An asparagine sits on a helix of the phage tail assembly protein from Enterobacteriaceae, offering a neutral, polar side chain amid the charged and hydrophobic residues of our binding site. The binder is a nanobody, and numbering runs sequentially along each chain.

Target sequence: MSFPDNKIEITLDFPYTTLAGVEIEKIVMRSPTVRDRLLRKKDKRDDMEADIHMIANMCGLESEDLMNMEGCDYLRLERQFNVFLTPVIARKKAKS

Starting nanobody: EVQLVESGGGLVQAGGSLRLSCVASGITVSTSALAWYRQPPGNERDWVATIDRFEILYADSVKGRFTVSRDNAKNTLYLQMNSLEPEDTATYYCWDLRRDIWGQGTLVTVSS

Modelled complex:
């Protein structure tokens, strides 16, 4: 019996240092749960802020920890979030 | 308030074509992650295609026959369905992935 992966490691193209002084080179991003989806739907913030908050949480980080991330690396996280919401077969294609 | 409204469904002969529309309000289609799903009568919803600002993905069952596109000026998502088969009969929905908002659906019936 085999289960699909519910998390993925992403090595950043542009490692950076958070405002708290933590160096970030790799991100481990989990797939969203039903709770994450419900919280996103109820989030009253601007769409970009709400997306960043959800994505940060899926990475085990706070929104502030993403503020120094290069935009191109953030877009890779955003893409991966969309992939997690597609069927498993489509995820394999997007990974490759 | 975000709203998605599908239209363009109807009765079509096998082998025919049909274009569905999903008009969005409260979001910008060109930057949103959107999907087409379909629910055959008496069955669960099946994924058809996903479009976001990075790529378009299709289910194997529709690849080569269906094409997703956007019209940014009309804030509308399209599904062009060609070479329709009776098994394509379903209610078709558009879906906003991140906000988990569904349209009301449009019925497509493909007669043999």

That asparagine, target Asn82, initially meets all three nanobody loops, through Ala33 in CDR1, Asp52 in CDR2 and Arg98 in CDR3. Each step mutates the working design, meaning the best nanobody so far. All structures and binding changes here are computational predictions rather than observations.

## Step 1: Position 57

Mutating leucine 57 to lysine in CDR2 has a roughly neutral predicted effect. Leucine only grazes target Ala90, and lysine merely brushes target Val83, Thr86 and Ala90. The new charge finds no partner, and Leu57 stays.

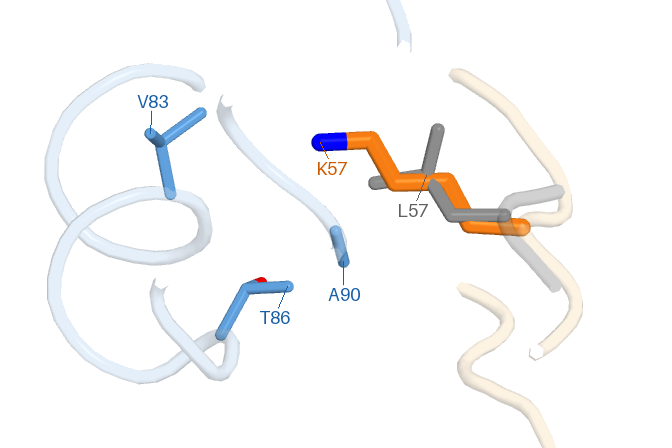
Leucine 57 (gray) to lysine (orange), with target Val83, Thr86 and Ala90 (blue). Dashes in these pictures mark polar contacts in a single prediction; the description keeps to bonds found in a majority of the models.

## Step 2: Position 95

For tryptophan 95 to glutamine in CDR3, the predicted effect is positive. Tryptophan skims target Arg37 and Leu85, while glutamine makes no lasting contact. Binder Arg98, however, gains packing against target Asp51 and Leu85, so removing the bulky ring may let the loop settle. Gln95 joins the working design.

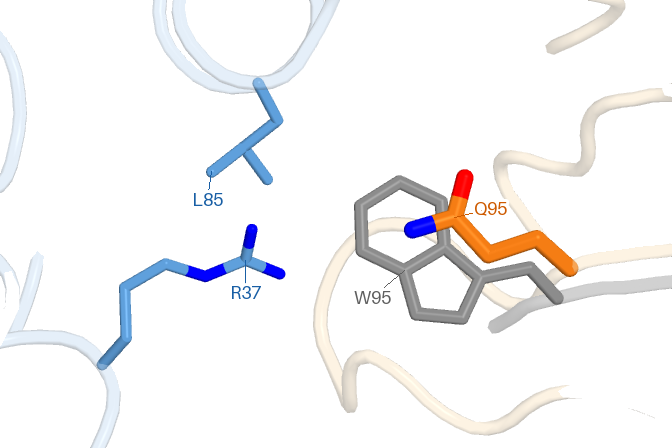
Tryptophan 95 to glutamine, beside target Arg37 and Leu85.

## Step 3: Positions 54 and 58

Two CDR2 mutations, phenylalanine 54 to leucine and tyrosine 58 to glycine, have a strongly negative predicted effect. Phe54 had rested against target Leu75, Glu78 and Arg79, with Tyr58 just reaching target Lys93. The variant cannot be placed reliably, and neither mutation can be blamed alone. Both are dropped.

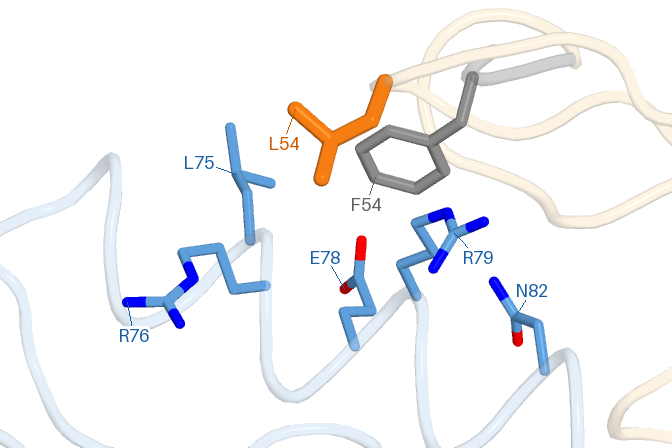
Phenylalanine 54 to leucine, near target Leu75, Glu78 and Arg79.

## Step 4: Position 52

Changing aspartate 52 to asparagine gives a positive predicted effect, and Asn52 is carried forward. A hydrogen bond to target Asn82 becomes a packing contact. Binder Arg53 gains packing on target Glu78, while binder Arg98 leaves target Glu78 and Phe81 for target Arg40. Shedding a negative charge near an acidic residue may help, though these mixed changes offer no simple explanation.

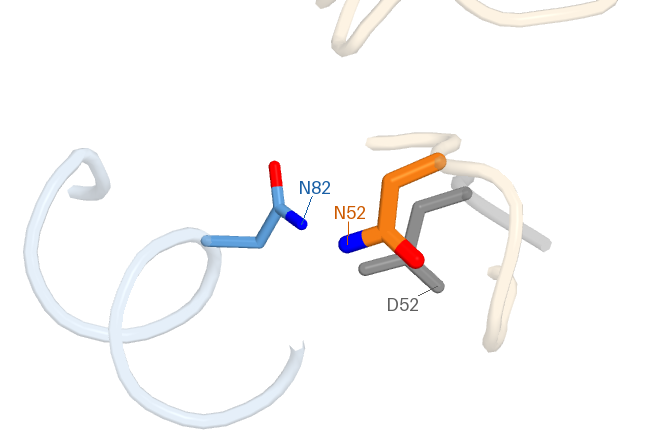
Aspartate 52 to asparagine, beside target Asn82.

## Step 5: Position 99

With arginine 99 to isoleucine in CDR3, the predicted effect is negative. Isoleucine packs against target Arg40 and Lys41 and removes a like-charge pairing with the former, but gives up the salt bridge to target Asp47. That bridge seems to outweigh the gains, including a hydrogen bond from binder Thr28 to the same aspartate. Arg99 stays.

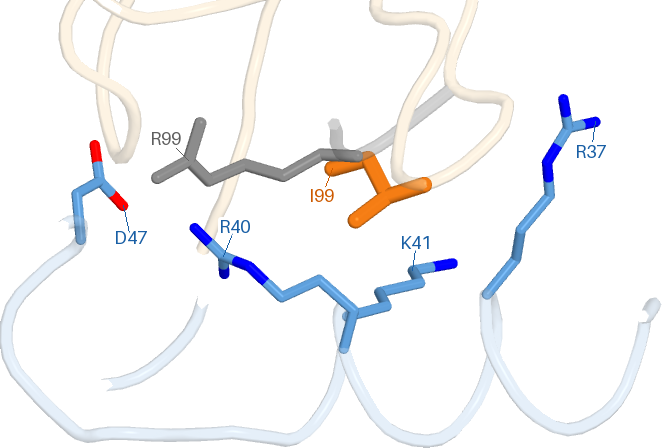
Arginine 99 to isoleucine, near target Arg40, Lys41 and Asp47.

## Step 6: Positions 52 and 97

Pairing asparagine 52 to aspartate with leucine 97 to tyrosine has a negative predicted effect, so neither is kept. Aspartate restores the hydrogen bond to target Asn82. In CDR3, tyrosine retains leucine's backbone hydrogen bond to target Arg37 and packing on Leu85, and also reaches target Asn82 and Thr86. Binder Thr50 and Arg53 lose packing, so the added contacts may come at their expense.

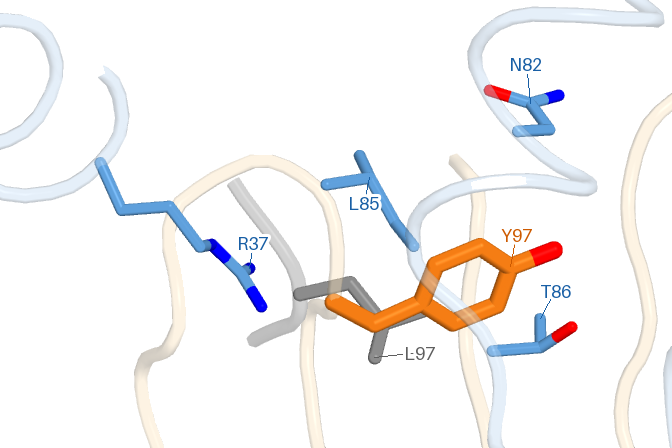
Leucine 97 to tyrosine, among target Arg37, Asn82, Leu85 and Thr86.

## Step 7: Positions 54 and 97

When phenylalanine 54 to tyrosine accompanies leucine 97 to phenylalanine, the predicted effect is strongly negative. Both enlarge side chains already pressed against the target, at its Glu78 and Arg79 and at its Leu85, respectively. No dependable structure emerges to show what changes, and the pair is discarded.

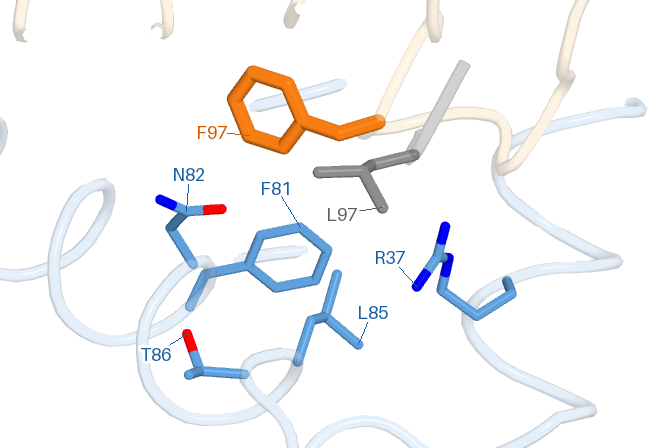
Leucine 97 to phenylalanine, near target Arg37, Asn82 and Leu85.

## Step 8: Position 97

On its own, leucine 97 to tyrosine has a strongly negative predicted effect. The ring again adds contacts with target Asn82 and Thr86, while binder Thr50 loses target Thr86 and binder Arg53 loses packing on target Glu78. Its bulk may disturb the fit. The milder loss in step 6 suggests that Asp52 partly cushions this, so the preference at position 52 may depend on context. Leu97 stays.

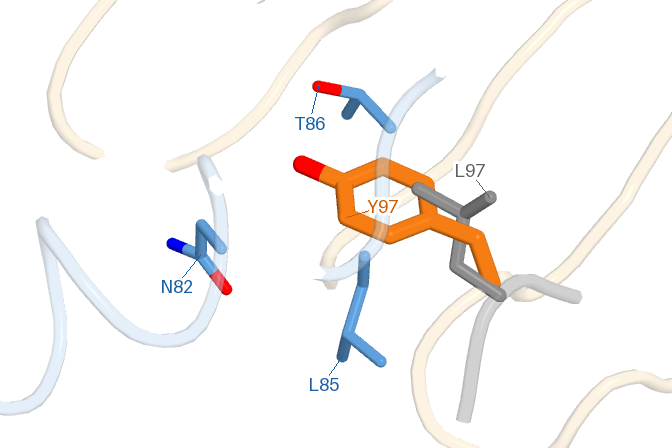
Leucine 97 to tyrosine, beside target Asn82, Leu85 and Thr86.

## Step 9: Position 97

For leucine 97 to glutamate, the predicted effect is strongly negative, and leucine is retained. The backbone bond to target Arg37 and the packing on target Leu85 both survive. The likely cost is putting a carboxylate against a hydrophobic side chain, where it sheds water without gaining a salt bridge.

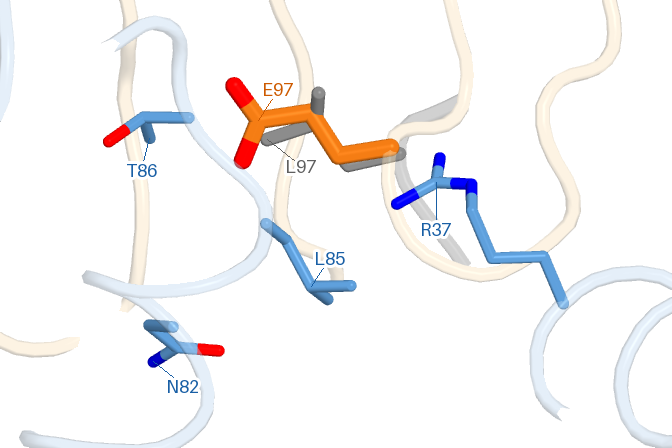
Leucine 97 to glutamate, near target Arg37 and Leu85.

## Step 10: Position 54

Mutating phenylalanine 54 to isoleucine produces a strongly negative predicted effect. Isoleucine still meets target Glu78 and Arg79, but binder Trp47, Arg53 and Leu57 each lose some packing. A branched side chain may be a poor substitute for a flat ring lying along these long target side chains. Phe54 remains.

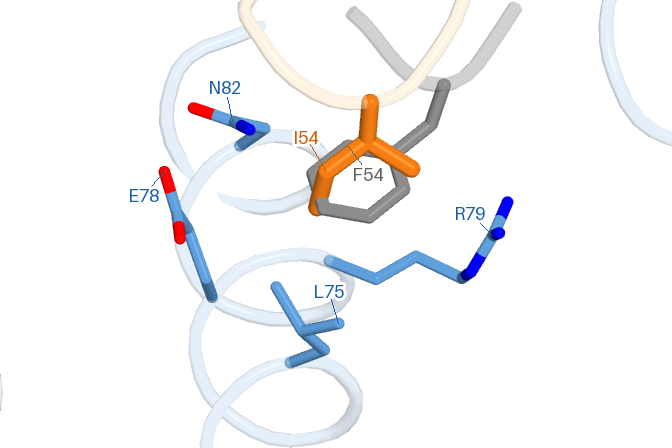
Phenylalanine 54 to isoleucine, beside target Glu78 and Arg79.

## Step 11: Positions 54 and 57

Together, phenylalanine 54 to isoleucine and leucine 57 to glutamate have a strongly negative predicted effect and are dropped. Leu57 by now packs against target Lys93 and Ala94. Glutamate could in principle pair with that lysine, but no trustworthy complex results, and the isoleucine was already costly alone.

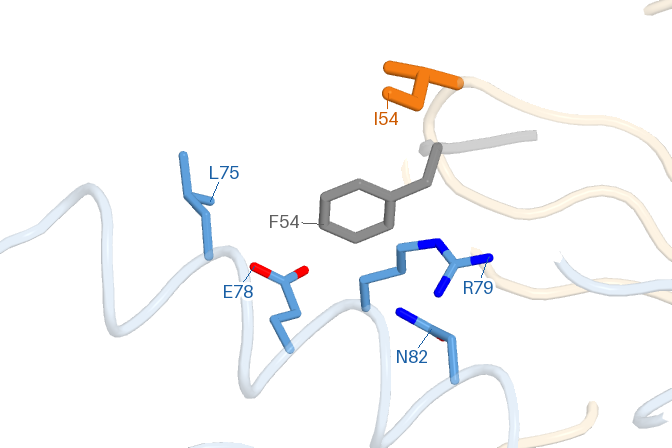
Phenylalanine 54 to isoleucine, laid onto the earlier design's pose near target Glu78 and Arg79.

## Step 12: Position 98

The charge reversal arginine 98 to aspartate has a strongly negative predicted effect. Arginine had formed a salt bridge with target Asp51. The variant's placement is uncertain, but a short acidic side chain would presumably repel that partner. Arg98 is kept.

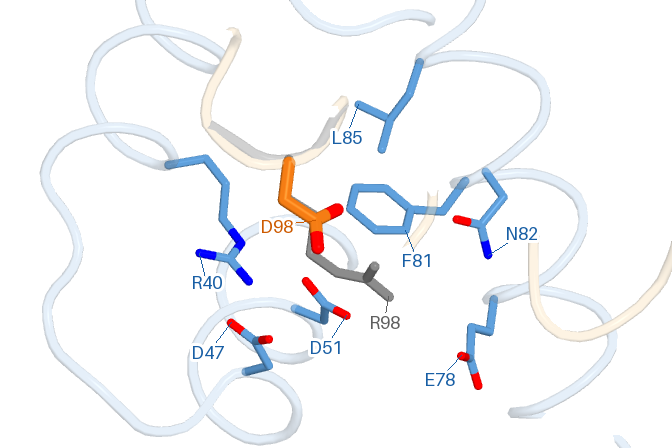
Arginine 98 to aspartate, laid onto the earlier design's pose near target Arg40 and Asp51.

## Step 13: Positions 55 and 98

Combining glutamate 55 to phenylalanine with arginine 98 to lysine gives a positive predicted effect. In CDR2, Phe55 trades a salt bridge with target Arg79 for packing across target Arg79, Asn82, Val83 and Ala94. Lys98 preserves the bridge to target Asp51 and adds packing on target Phe81, while binder Asp100 regains a bridge to target Arg37. Broader packing plausibly helps, but neither mutation is tested alone. Both enter the working design.

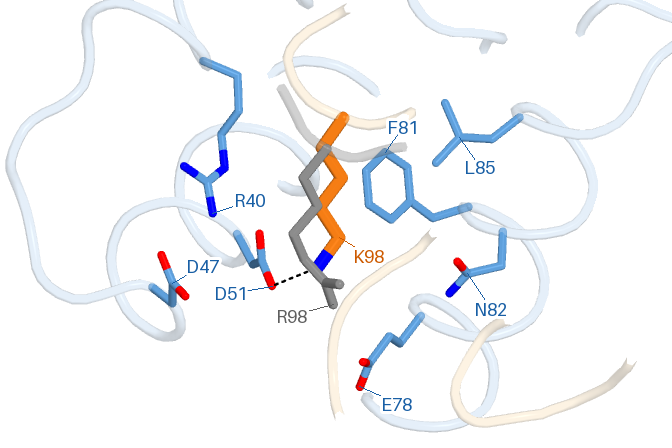
Arginine 98 to lysine, among target Arg40, Asp51 and Phe81.

## Step 14: Position 54

With phenylalanine 54 to leucine alone, the predicted effect is strongly negative. The ring had covered target Glu78 and Arg79, and without it the nanobody has no well-defined placement. As with isoleucine, hydrophobicity appears insufficient, and Phe54 stays.

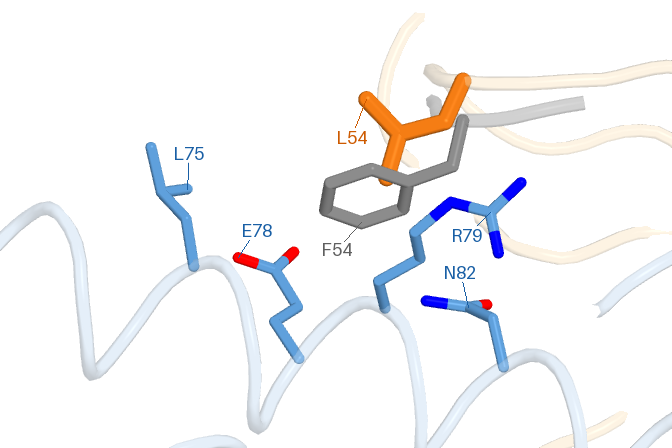
Phenylalanine 54 to leucine, laid onto the earlier design's pose near target Glu78 and Arg79.

## Step 15: Position 54

Changing phenylalanine 54 to tyrosine is about neutral in predicted effect, leaving the working design unchanged. Tyrosine preserves the packing on target Glu78 and Arg79 and adds a hydrogen bond to the glutamate, so the ring seems to be what counts. This points to Phe97 as the problem in step 7, although the background differs.

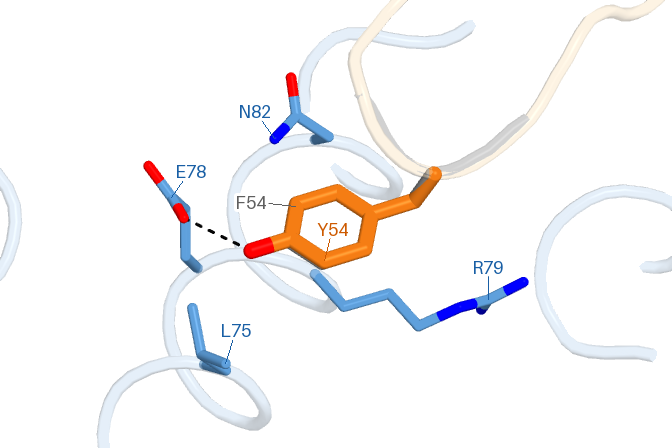
Phenylalanine 54 to tyrosine, beside target Glu78 and Arg79.

## Step 16: Position 53

For arginine 53 to tyrosine in CDR2, the predicted effect is negative. Arginine forms a salt bridge with target Glu78, whereas tyrosine finds no stable contact. The lost charge pair probably explains the result, and Arg53 remains.

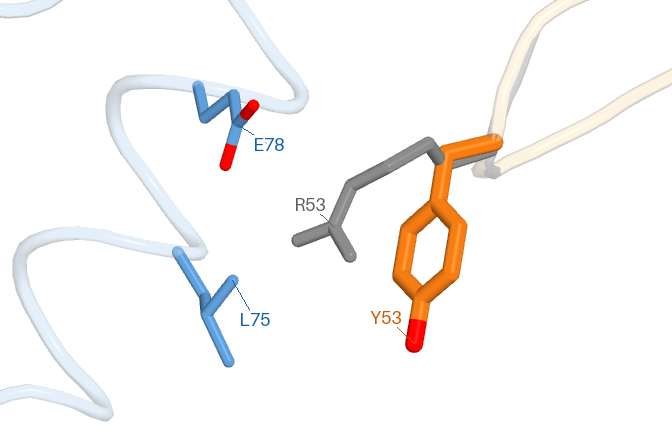
Arginine 53 to tyrosine, near target Leu75 and Glu78.

## Step 17: Positions 33 and 52

Alanine 33 to glutamate plus asparagine 52 to histidine has a strongly negative predicted effect. Ala33 had lightly touched target Asn82 and Leu85, with binder Asn52 packed against the same asparagine. Larger side chains may crowd this spot, but there is no reliable structure to confirm it. Neither is kept.

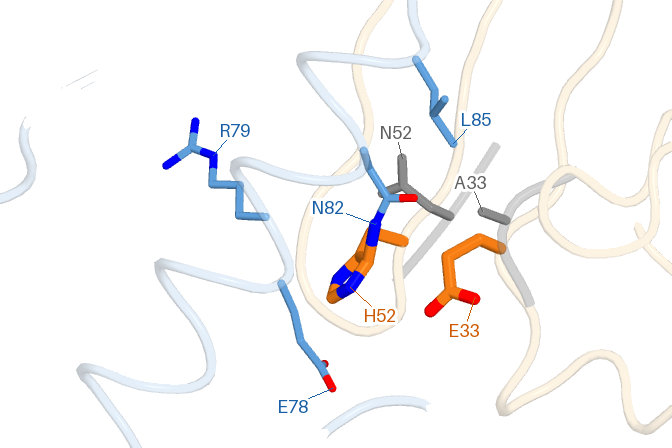
Asparagine 52 to histidine and alanine 33 to glutamate, near target Asn82 and Leu85.

## Step 18: Position 52

Mutating asparagine 52 to glycine yields a strongly negative predicted effect. Glycine removes the side chain that lay against target Asn82 and may also loosen CDR2, though the bound arrangement is too uncertain to tell. Asn52 stays.

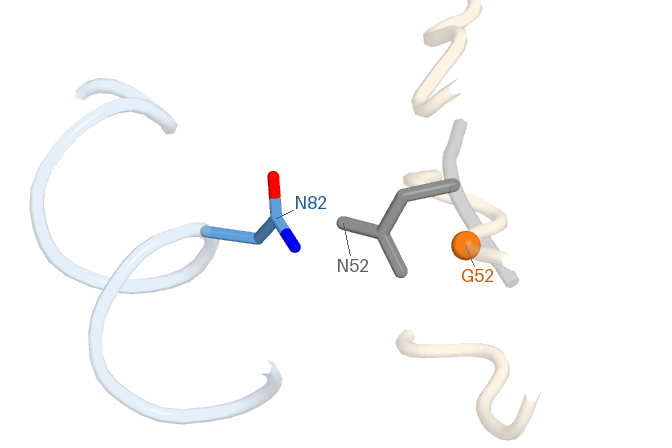
Asparagine 52 to glycine, beside target Asn82.

## Step 19: Position 28

The predicted effect of threonine 28 to leucine in CDR1 is essentially neutral. Neither side chain holds a contact with the target, which probably explains the indifference. Thr28 is retained.

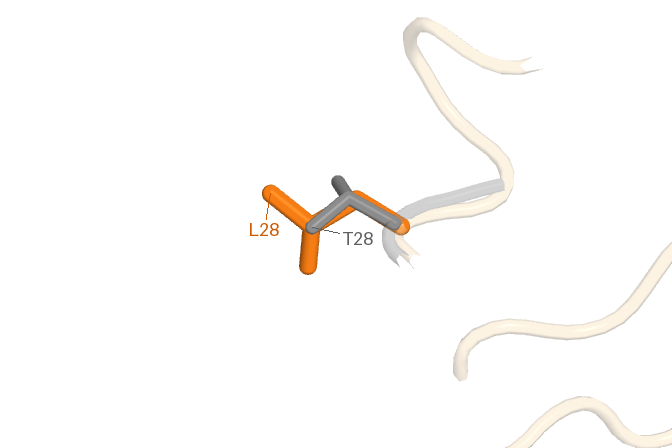
Threonine 28 to leucine, with no target residue close enough to draw.

## What the predictions favor

The best design overall is that of step 13, carrying Asn52, Phe55, Gln95 and Lys98. Its interface is modelled with confidence, and its predicted binding is far better than the starting nanobody's.

Final nanobody: EVQLVESGGGLVQAGGSLRLSCVASGITVSTSALAWYRQPPGNERDWVATINRFFILYADSVKGRFTVSRDNAKNTLYLQMNSLEPEDTATYYCQDLKRDIWGQGTLVTVSS

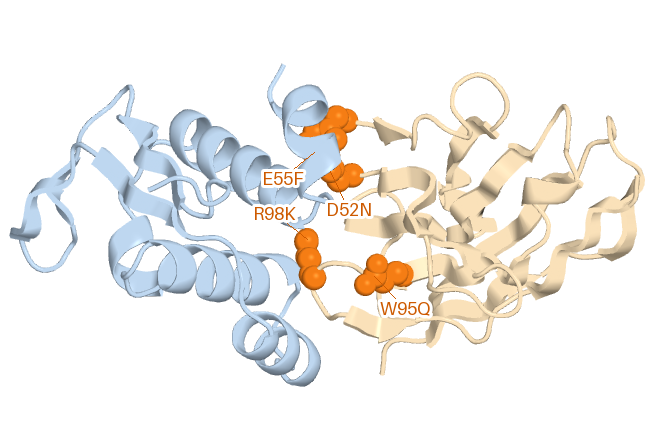
The final complex, with the target pale blue, the binder pale orange and the changed side chains as orange spheres.

In CDR2, the predictions favor an aromatic ring at position 54 against target Glu78 and Arg79, arginine at 53 to pair with that glutamate, and asparagine at 52 against target Asn82. Phenylalanine at 55 is favored in combination with lysine at 98.

In CDR3, they favor leucine at 97 against target Leu85, positive charges at 98 and 99 for target Asp51 and Asp47, and glutamine over tryptophan at 95. Binder Asp100 and Asp60 pair with target Arg37 and Lys93, and binder Trp47 lies against target Pro87 and Ala90, though these positions go untested.

The predictions argue against leucine or isoleucine at 54, glycine at 52, tyrosine or glutamate at 97, and removing the positive charge at 53, 98 or 99. On this target, matching shape and charge appears to matter more than simply adding contacts.